A binder for this site has to recognize a helical surface crowded with charge. Arginines lie among aspartate and glutamate side chains, with a few small or branched nonpolar residues between them, and any charge that is covered needs a partner to replace the water it loses. The target is a barstar (barnase inhibitor) domain-containing protein from Actinomycetes, and the binder is an antibody Fv. All structures and outcomes here are computed predictions for the interface, and none is measured.

Target sequence: MTQLEFWPDYGAGPLWTEDGKAADLAVLGLPDRLVERLAVWNGQYAEEKVPLPGSGDAEWLREGVALLRRTREALGSSFQIVVTEPWWDEDPI

Starting design: VH: QITLKESGPTLVKPTQTLTLTCTVSGFSVRDYGVNWIRQPPGKALEWLGVIFGRGKTNYNAAFMSRLTITKDNSKNQVVLTMNNMDPVDTATYYCAREVYLTSNGAILYWGQGTLVTVSS VL: DIQMTQSPSSLSASVGDRVTITCKASQDISSLLAWYQQKPGKAPKLLIYDASSRFTGVPDRFSGSGYGTDFTFTISSLQPEDIATYFCQQDKSDPYTFGQGTKLEIK

A model of the two together, with the target as the first chain:
Amino acid sequence: MTQLEFWPDYGAGPLWTEDGKAADLAVLGLPDRLVERLAVWNGQYAEEKVPLPGSGDAEWLREGVALLRRTREALGSSFQIVVTEPWWDEDPI
Amino acid sequence: QITLKESGPTLVKPTQTLTLTCTVSGFSVRDYGVNWIRQPPGKALEWLGVIFGRGKTNYNAAFMSRLTITKDNSKNQVVLTMNNMDPVDTATYYCAREVYLTSNGAILYWGQGTLVTVSS
Amino acid sequence: DIQMTQSPSSLSASVGDRVTITCKASQDISSLLAWYQQKPGKAPKLLIYDASSRFTGVPDRFSGSGYGTDFTFTISSLQPEDIATYFCQQDKSDPYTFGQGTKLEIK
């Protein structure tokens, strides 16, 4: 089982390997359309999008939760995706 | 305002090559994928393929031997090329973009469509 | 490829009736299904995405439900402007595939 972290950020992401490097989404074997969706969504990241402080961007947050779920489904049991930020976490560590 | 518009010939002879251009406004084809979808008269829609913002293409296997999708980022245009046209290829052709909501690829933005007739 | 089988192929109903249309996928698509309205000579209009989510501005009388392979689209109280062809689309995997449509007419 390979561990990844889900963390949107400027310039790279939203998936990261345990050594802190951006995961290559195409190499993970994700469907091309999901790779495109993740890249577009992550490219919209900005600090005001997350709810610290304030409410963040509700639509962008909702899309992020959906994309995390789709990514877990696509990768299956070969990968574990962990989250640190509480607004992504539907399966706490 | 997001718009897509198809342009090109409306009459093509069998065996000829169809070339259609999708001109996009309101978003950059550098950032977002554009799909081609067709609808034969009175029949279901058929997805032909997509060119992603990053330039990768994915084609419907039923058409991939004669289908090419390319783009020009500076002109904000996507081009469909389909070789060896046959009367069964008579259809309205759309270029289209997905919505970003919680769907994978529900299509929100459609061009007006262009009817291409293939006949001798 | 995932086949989408839609029923009925045509339907006639009265204003105010509850109308139900179904789509069946040949394999599990979870909730990855959209519903469209198409009027003659026009491009499709997105009504429902993710099986049950109504797109912005779509009237409350339109709804969708289902998960896995069996999906339902409902118009709770048919209006005269709802005359159109309705069809589903799976968006789980390429190639995206569409139902053949249900032509809805008012009695």
């Amino acid at each position: 089982m390979t561990q990844l972290e889900f963390w949107p950020d400027y310039g790279a992401g939203p998936l990261w390997t345990e050594d802190g490097k951006a995961a290559d989404l195409a190499v993970l074997g994700l469907p091309d359309r999901l790779v495109e969706r993740l890249a577009v969504w992550n490219g919209q990241y900005a600090e005001e999008k997350v709810p610290l402080p304030g409410s963040g961007d509700a639509e962008w947050l909702r899309e992020g939760v959906a994309l995390l779920r789709r990514t877990r489904e696509a990768l299956g049991s070969s990968f574990q995706i962990v989250v640190t930020e509480p607004w992504w976490d539907e399966d706490p560590i | 305002q997001i718009t897509l518009k198809e342009s090109g010939p409306t009459l093509v002879k069998p065996t000829q090559t169809l070339t259609l251009t999708c001109t996009v406004s309101g978003f950059s084809v550098r950032d977002y994928g554009v799909n081609w979808i067709r609808q034969p008269p009175g029949k279901a829609l058929e997805w032909l393929g997509v060119i992603f913002g990053r330039g990768k293409t994915n084609y419907n296997a039923a058409f991939m031997s004669r289908l090419t999708i390319t783009k020009d980022n500076s002109k904000n245009q996507v081009v469909l090329t389909m070789n060896n046209m046959d009367p069964v290829d008579t259809a309205t052709y759309y270029c289209a973009r997905e919505v970003y909501l919680t769907s994978n690829g529900a299509i929100l933005y459609w061009g007006q469509g262009t009817l291409v007739t293939v006949s001798s | 490829d995932i086949q989408m089988t839609q029923s009925p192929s045509s339907l006639s109903a009265s204003v105010g009736d509850r109308v139900t249309i179904t789509c069946k996928a040949s394999q599990d698509i979870s909730s990855l299904l959209a519903w469209y309205q198409q009027k003659p000579g026009k491009a499709p209009k997105l009504l429902i995405y993710d099986a049950s989510s109504r797109f912005t501005g779509v009237p409350d009388r339109f709804s969708g439900s289902g998960y896995g392979t069996d999906f339902t689209f409902t118009i709770s109280s048919l209006q005269p402007e709802d005359i159109a062809t309705y069809f589903c689309q799976q968006d789980k995997s390429d190639p995206y595939t569409f139902g053949q449509g249900t032509k809805l007419e008012i009695k």

Binder residues are marked HC (heavy chain) or LC (light chain) and numbered sequentially along each chain. At the start, HC N35, HC E98, LC D94 and LC Y96 surround target R33. HC F52 lies against the same helix, while HC K56 and HC R54 form salt bridges with target D32 and E36, respectively.

## Trial 1: HC T102N

The predicted effect of HC T102N is unfavorable for binding. The CDR-H3 threonine only grazes target A66 and R70, yet with asparagine the binder cannot be placed reliably. Such slight contacts do not explain the loss, and the starting design remains the running best.

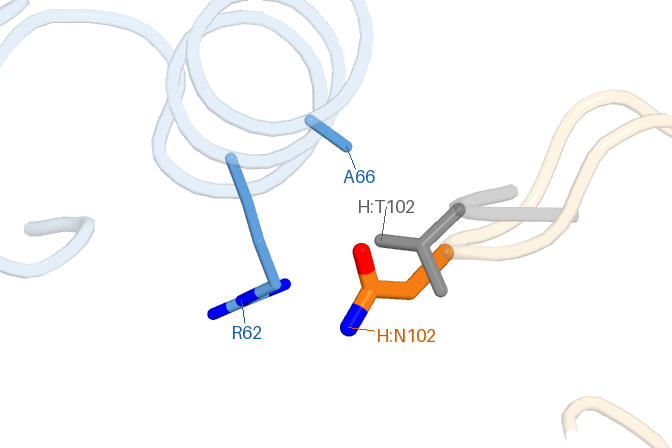
HC T102N near target R62 and A66, with the old side chain in gray, the new one in orange and target residues in blue. The close-ups each come from a single predicted structure, whose polar contacts are dashed; the text counts only contacts that most of the models share.

## Trial 2: HC F52E

Should the binder carry HC F52E, its affinity is expected to fall. The CDR-H2 phenylalanine rests against target D32, R33 and E36, whereas the glutamate variant has no dependable pose. Replacing a flat ring with a carboxylate beside acidic residues probably costs packing and adds repulsion. Phenylalanine stays.

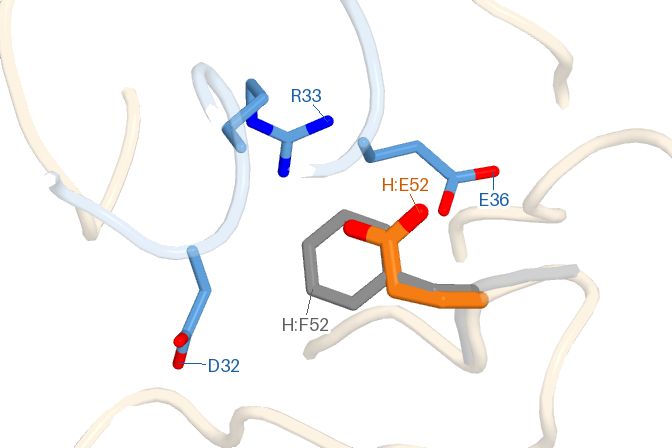
HC F52E laid onto the earlier design's pose, with target D32, R33 and E36.

## Trial 3: HC E98D

With HC E98D, the modelled binder performs like the running best. The shorter acid in CDR-H3 keeps the salt bridge to target R33 and also lies against that residue, so its reach seems sufficient in this design. The mutation is not carried forward.

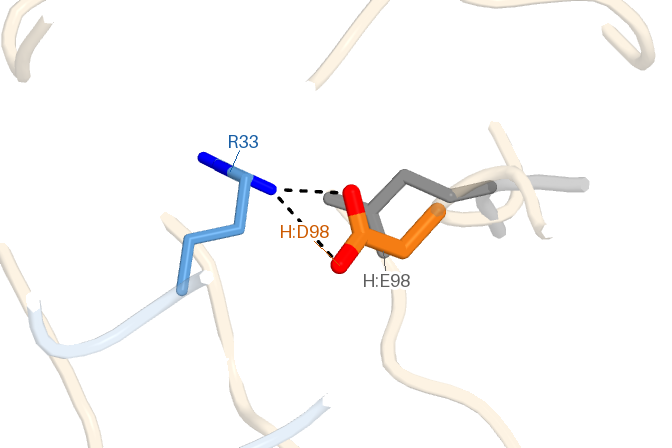
HC E98D beside target R33.

## Trial 4: HC N104E

HC N104E probably makes little difference to predicted binding. The CDR-H3 asparagine skims target R33, R37 and R70. Glutamate forms a backbone hydrogen bond with target R37 and settles against R70 in a salt bridge. The cost of stripping water from the charges may cancel the benefit, and asparagine is retained.

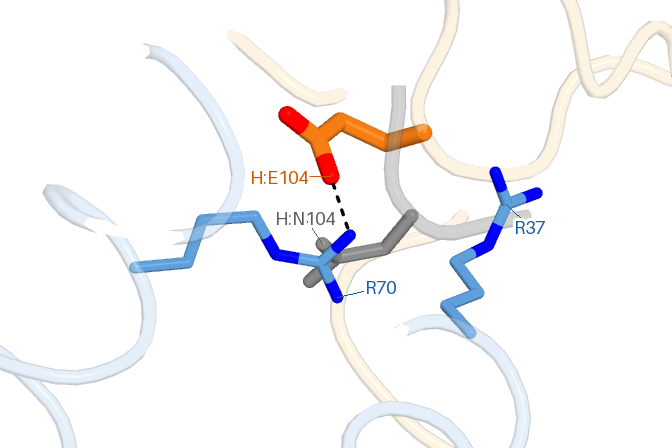
HC N104E with target R37 and R70.

## Trial 5: LC Y96W

As a result of LC Y96W, predicted affinity is gained. The CDR-L3 tyrosine both hydrogen-bonds to target R33 and packs against it, while tryptophan keeps only the packing. A broader aromatic face suits arginine's flat, cationic group, which may outweigh the lost bond. This variant becomes the running best.

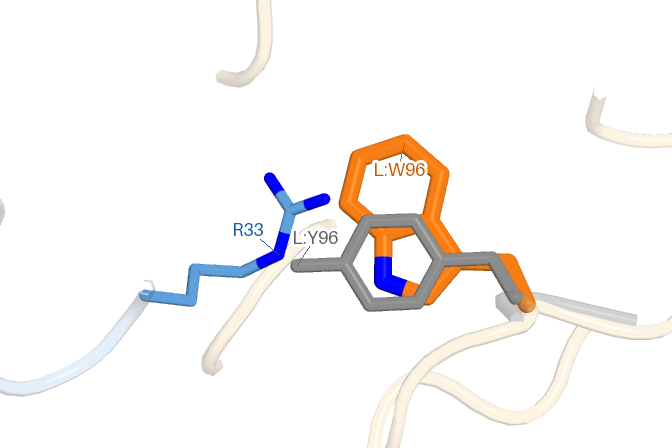
LC Y96W beside target R33.

## Trial 6: HC D31Y

The computed effect of HC D31Y is strongly unfavorable. The CDR-H1 aspartate has only marginal contact with target V40, and the tyrosine variant yields no trustworthy pose. Added bulk or lost charge could matter, but the contacts do not account for so large a drop. Aspartate stays.

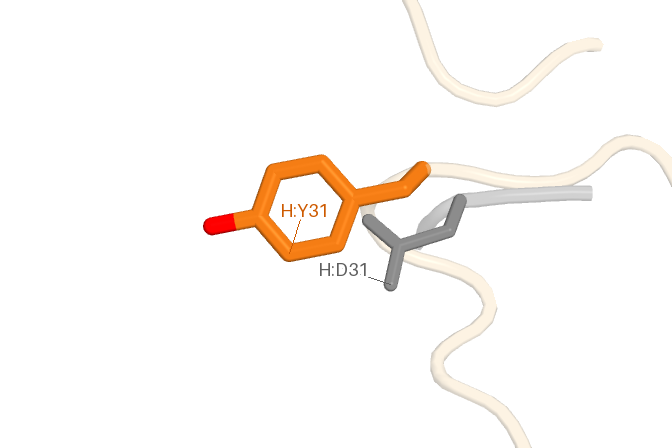
HC D31Y, with no target residue close enough to be drawn.

## Trial 7: HC L101A

Should the binder carry HC L101A, its affinity is expected to hold steady. Leucine and alanine alike only brush target E63 from CDR-H3, and elsewhere LC L32 gains packing against target R70. The leucine side chain appears to contribute little. The running best is unchanged.

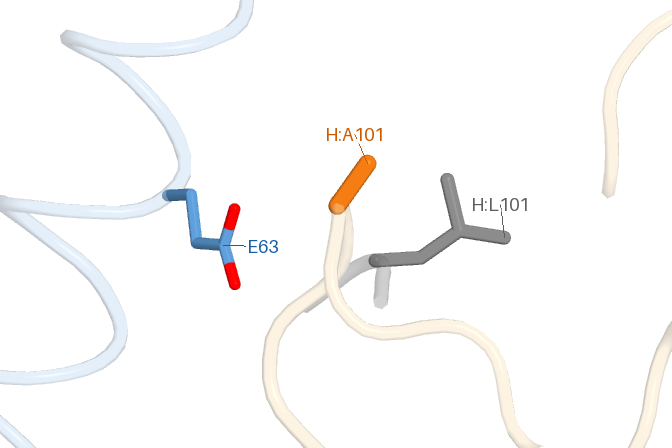
HC L101A near target E63.

## Trial 8: HC E98D

Assessed alongside LC Y96W, HC E98D underperforms the running best in the predictions. The salt bridge to target R33 now dwindles to a glancing contact, suggesting that aspartate falls short. HC Y32 also loses its packing on target V40. New packing of HC R54 on target A39 and LC L32 on target R70 does not compensate, and glutamate stays.

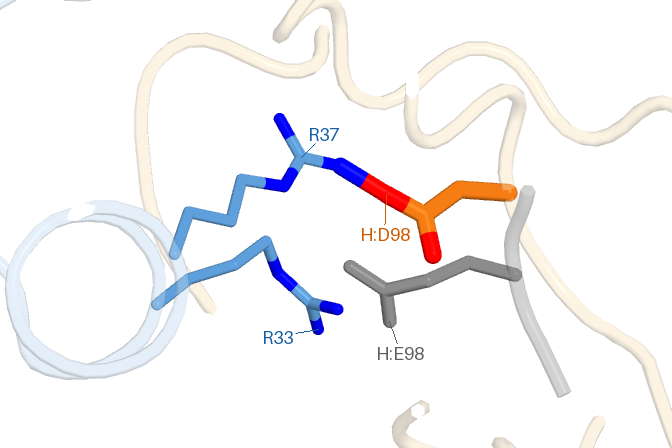
HC E98D with target R33 and R37.

## Trial 9: HC Y100R

HC Y100R probably impairs binding, as modelled. The CDR-H3 tyrosine lies against target R37 and V40, while the arginine variant has no well-defined placement. It plausibly gives up useful ring packing and brings a positive charge toward target R37. The mutation is set aside.

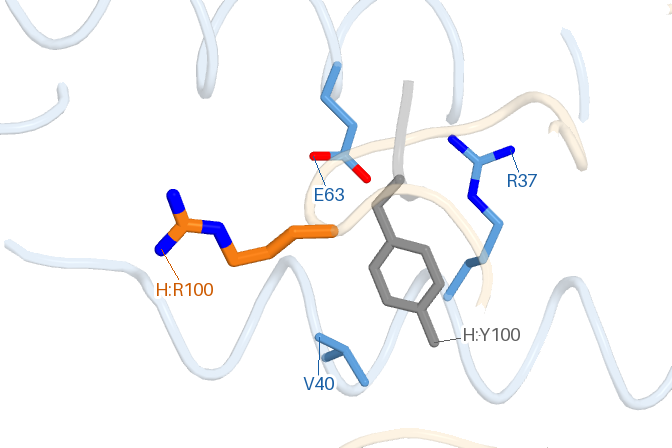
HC Y100R laid onto the earlier design's pose, with target R37, V40 and E63.

## Trial 10: HC F52K

As a result of HC F52K, much predicted affinity is lost. Without the ring across target D32, R33 and E36, the pose is again uncertain. Since side chains of either charge fare worse, the likely need here is an uncharged packing surface. Phenylalanine is retained.

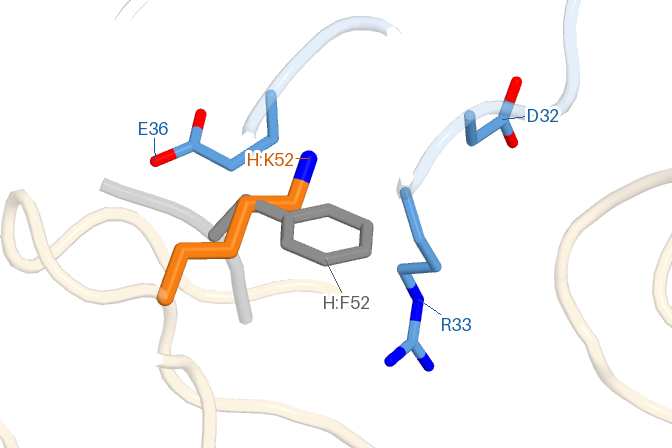
HC F52K with target D32, R33 and E36.

## Trial 11: HC L101W

The predicted effect of HC L101W is neutral. Leucine skims target E63, and tryptophan reaches toward target R37, R62, E63 and A66 without settling on any. Together with the alanine result, this suggests a position largely indifferent to size. Leucine stays.

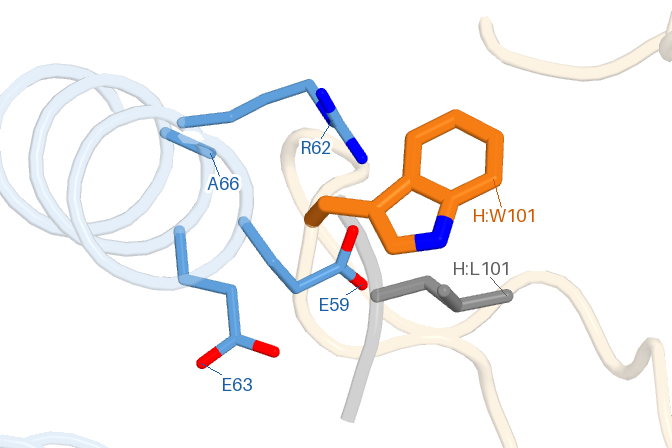
HC L101W with target E59, R62, E63 and A66.

## Trial 12: HC T102N

Should the binder now carry HC T102N, its affinity is expected to rise. Threonine grazes target R37, whereas asparagine lightly meets target R62, E63 and A66. The gain seems indirect: HC Y100 trades packing on target V40 for E63 and L67, and LC D91 forms a salt bridge with target R37.

This variant differs from the unfavorable one in trial 1 only by LC Y96W, so the mutation's effect appears to depend on its background. It becomes the running best.

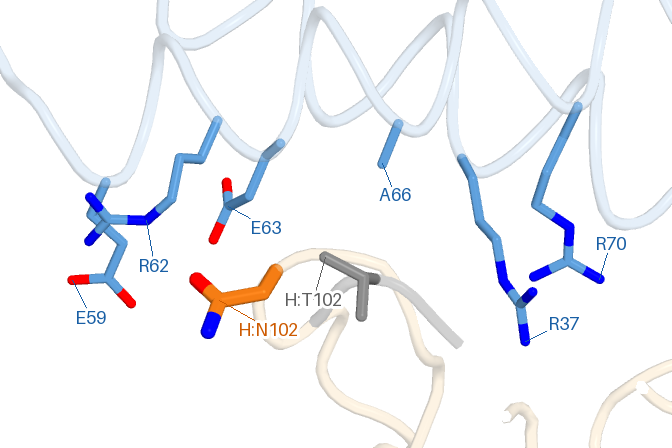
HC T102N with target R37, E59, R62, E63, A66 and R70.

## Trial 13: HC Y100H

With HC Y100H, the modelled binder falls far below the running best. Histidine keeps tyrosine's packing on target R37 and E63 but misses L67, and the binder shifts. The HC E98 salt bridge to target R37 is among the losses, although HC R54 gains contact with target E36 and HC N102 with target R70. Like arginine, the smaller, more polar ring seems a poor substitute for tyrosine, which stays.

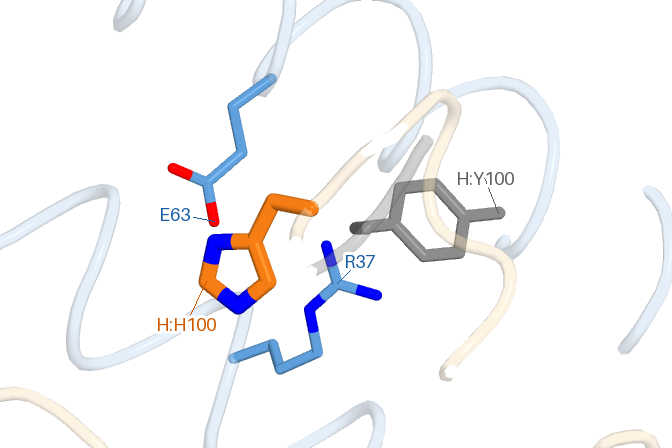
HC Y100H with target R37 and E63, the old binder laid onto the new pose.

## Trial 14: HC E98D

In this background, HC E98D is predicted to impair binding severely. Glutamate now bridges target R33 and R37, while aspartate holds only R33. The binder moves, losing the LC D91 salt bridge to target R37 and backbone hydrogen bonds with target E36 and R70. Reach probably matters more once the acid is shared between arginines. Glutamate is retained.

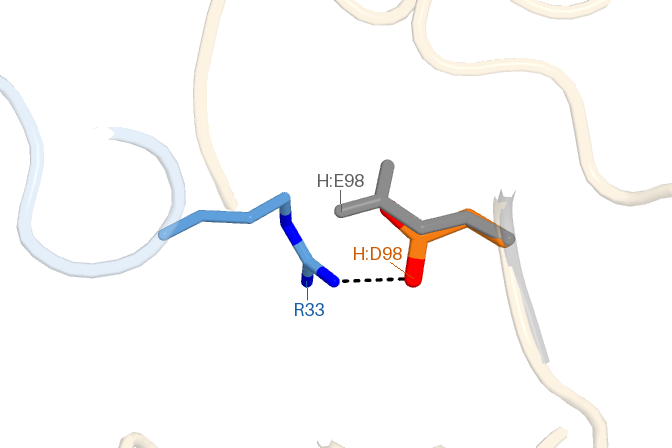
HC E98D with target R33, the old binder laid onto the new pose.

## Trial 15: HC G105I

As a result of HC G105I, a great deal of predicted affinity is gained. The CDR-H3 glycine scarcely meets target R37, whereas isoleucine packs against target R33 and R70 in an altered pose. HC D31 and HC Y32 now engage target R37, and HC R54 rests on target A39. Backbone hydrogen bonds from HC G33 and HC G53 to target E36 disappear, as does HC Y32 packing on target V40.

The gain may come from filling space, from restraining a loop that glycine leaves flexible, or from the new pose. This variant becomes the running best.

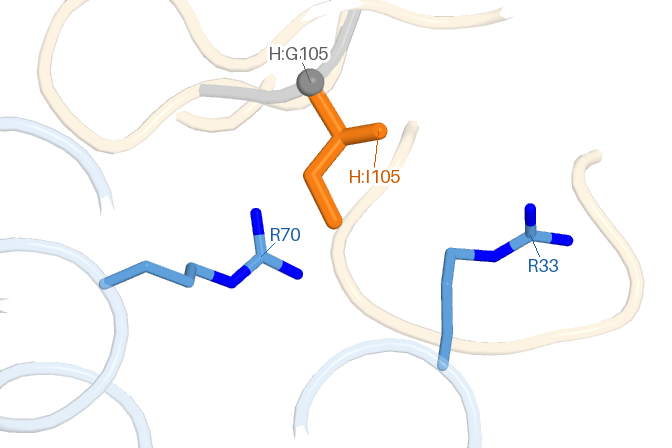
HC G105I with target R33 and R70, the old binder laid onto the new pose.

## Trial 16: HC I105A

The computed effect of HC I105A is neutral. Alanine keeps only faint contact with target R33 and R70, while HC E98 gains packing on target R33. Isoleucine's bulk therefore seems dispensable, and the preceding gain may owe more to replacing glycine. Isoleucine stays.

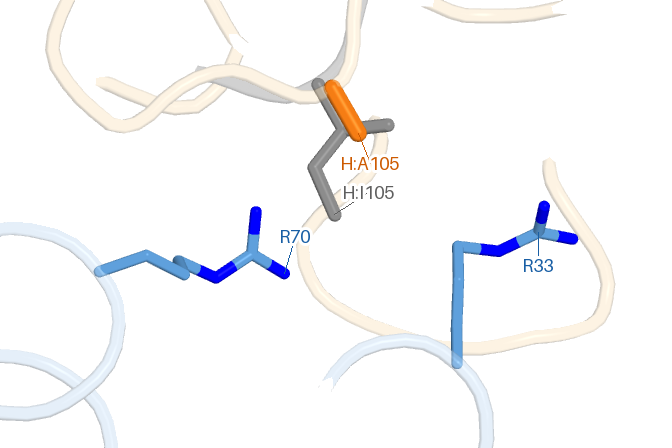
HC I105A with target R33 and R70.

## The resulting design

The best design overall carries HC T102N/G105I and LC Y96W, and is predicted to bind far better than the start, with a confidently modelled interface.

Final design: VH: QITLKESGPTLVKPTQTLTLTCTVSGFSVRDYGVNWIRQPPGKALEWLGVIFGRGKTNYNAAFMSRLTITKDNSKNQVVLTMNNMDPVDTATYYCAREVYLNSNIAILYWGQGTLVTVSS VL: DIQMTQSPSSLSASVGDRVTITCKASQDISSLLAWYQQKPGKAPKLLIYDASSRFTGVPDRFSGSGYGTDFTFTISSLQPEDIATYFCQQDKSDPWTFGQGTKLEIK

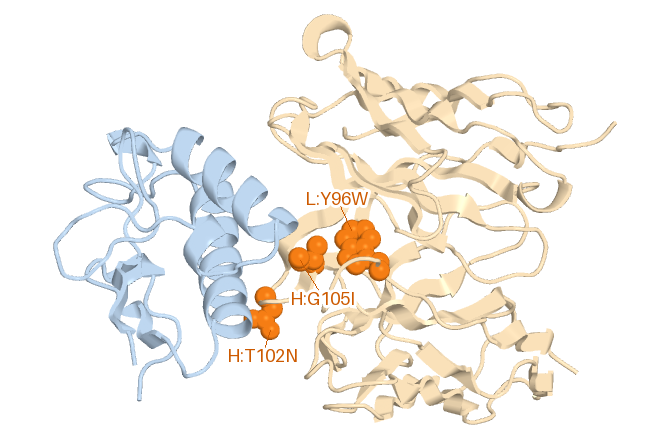
The whole final complex, with the target in pale blue, the binder in pale orange and the side chains that differ from the start as orange spheres.

The predictions favor a binder that meets the target's arginines with acids and aromatic rings. Target R33 takes salt bridges from HC E98 and LC D94, a hydrogen bond from HC N35, and packing from HC F52, HC I105 and LC W96. Target R37 lies against HC Y32 and HC Y100, and target R70 pairs with LC D91. Basic HC K56 and HC R54 complement target D32 and E36, although those positions are not varied.

Among the side chains tried, the predictions prefer phenylalanine at HC 52, tyrosine at HC 100, tryptophan at LC 96 and the longer acid at HC 98. HC 105 does well with isoleucine or alanine in place of glycine, and asparagine at HC 102 helps only with LC W96 present. HC 101 tolerates small and large side chains, and an added salt bridge at HC 104 brings no clear gain. The changes to avoid are a charge at HC 52, arginine or histidine at HC 100, aspartate at HC 98 and tyrosine at HC 31.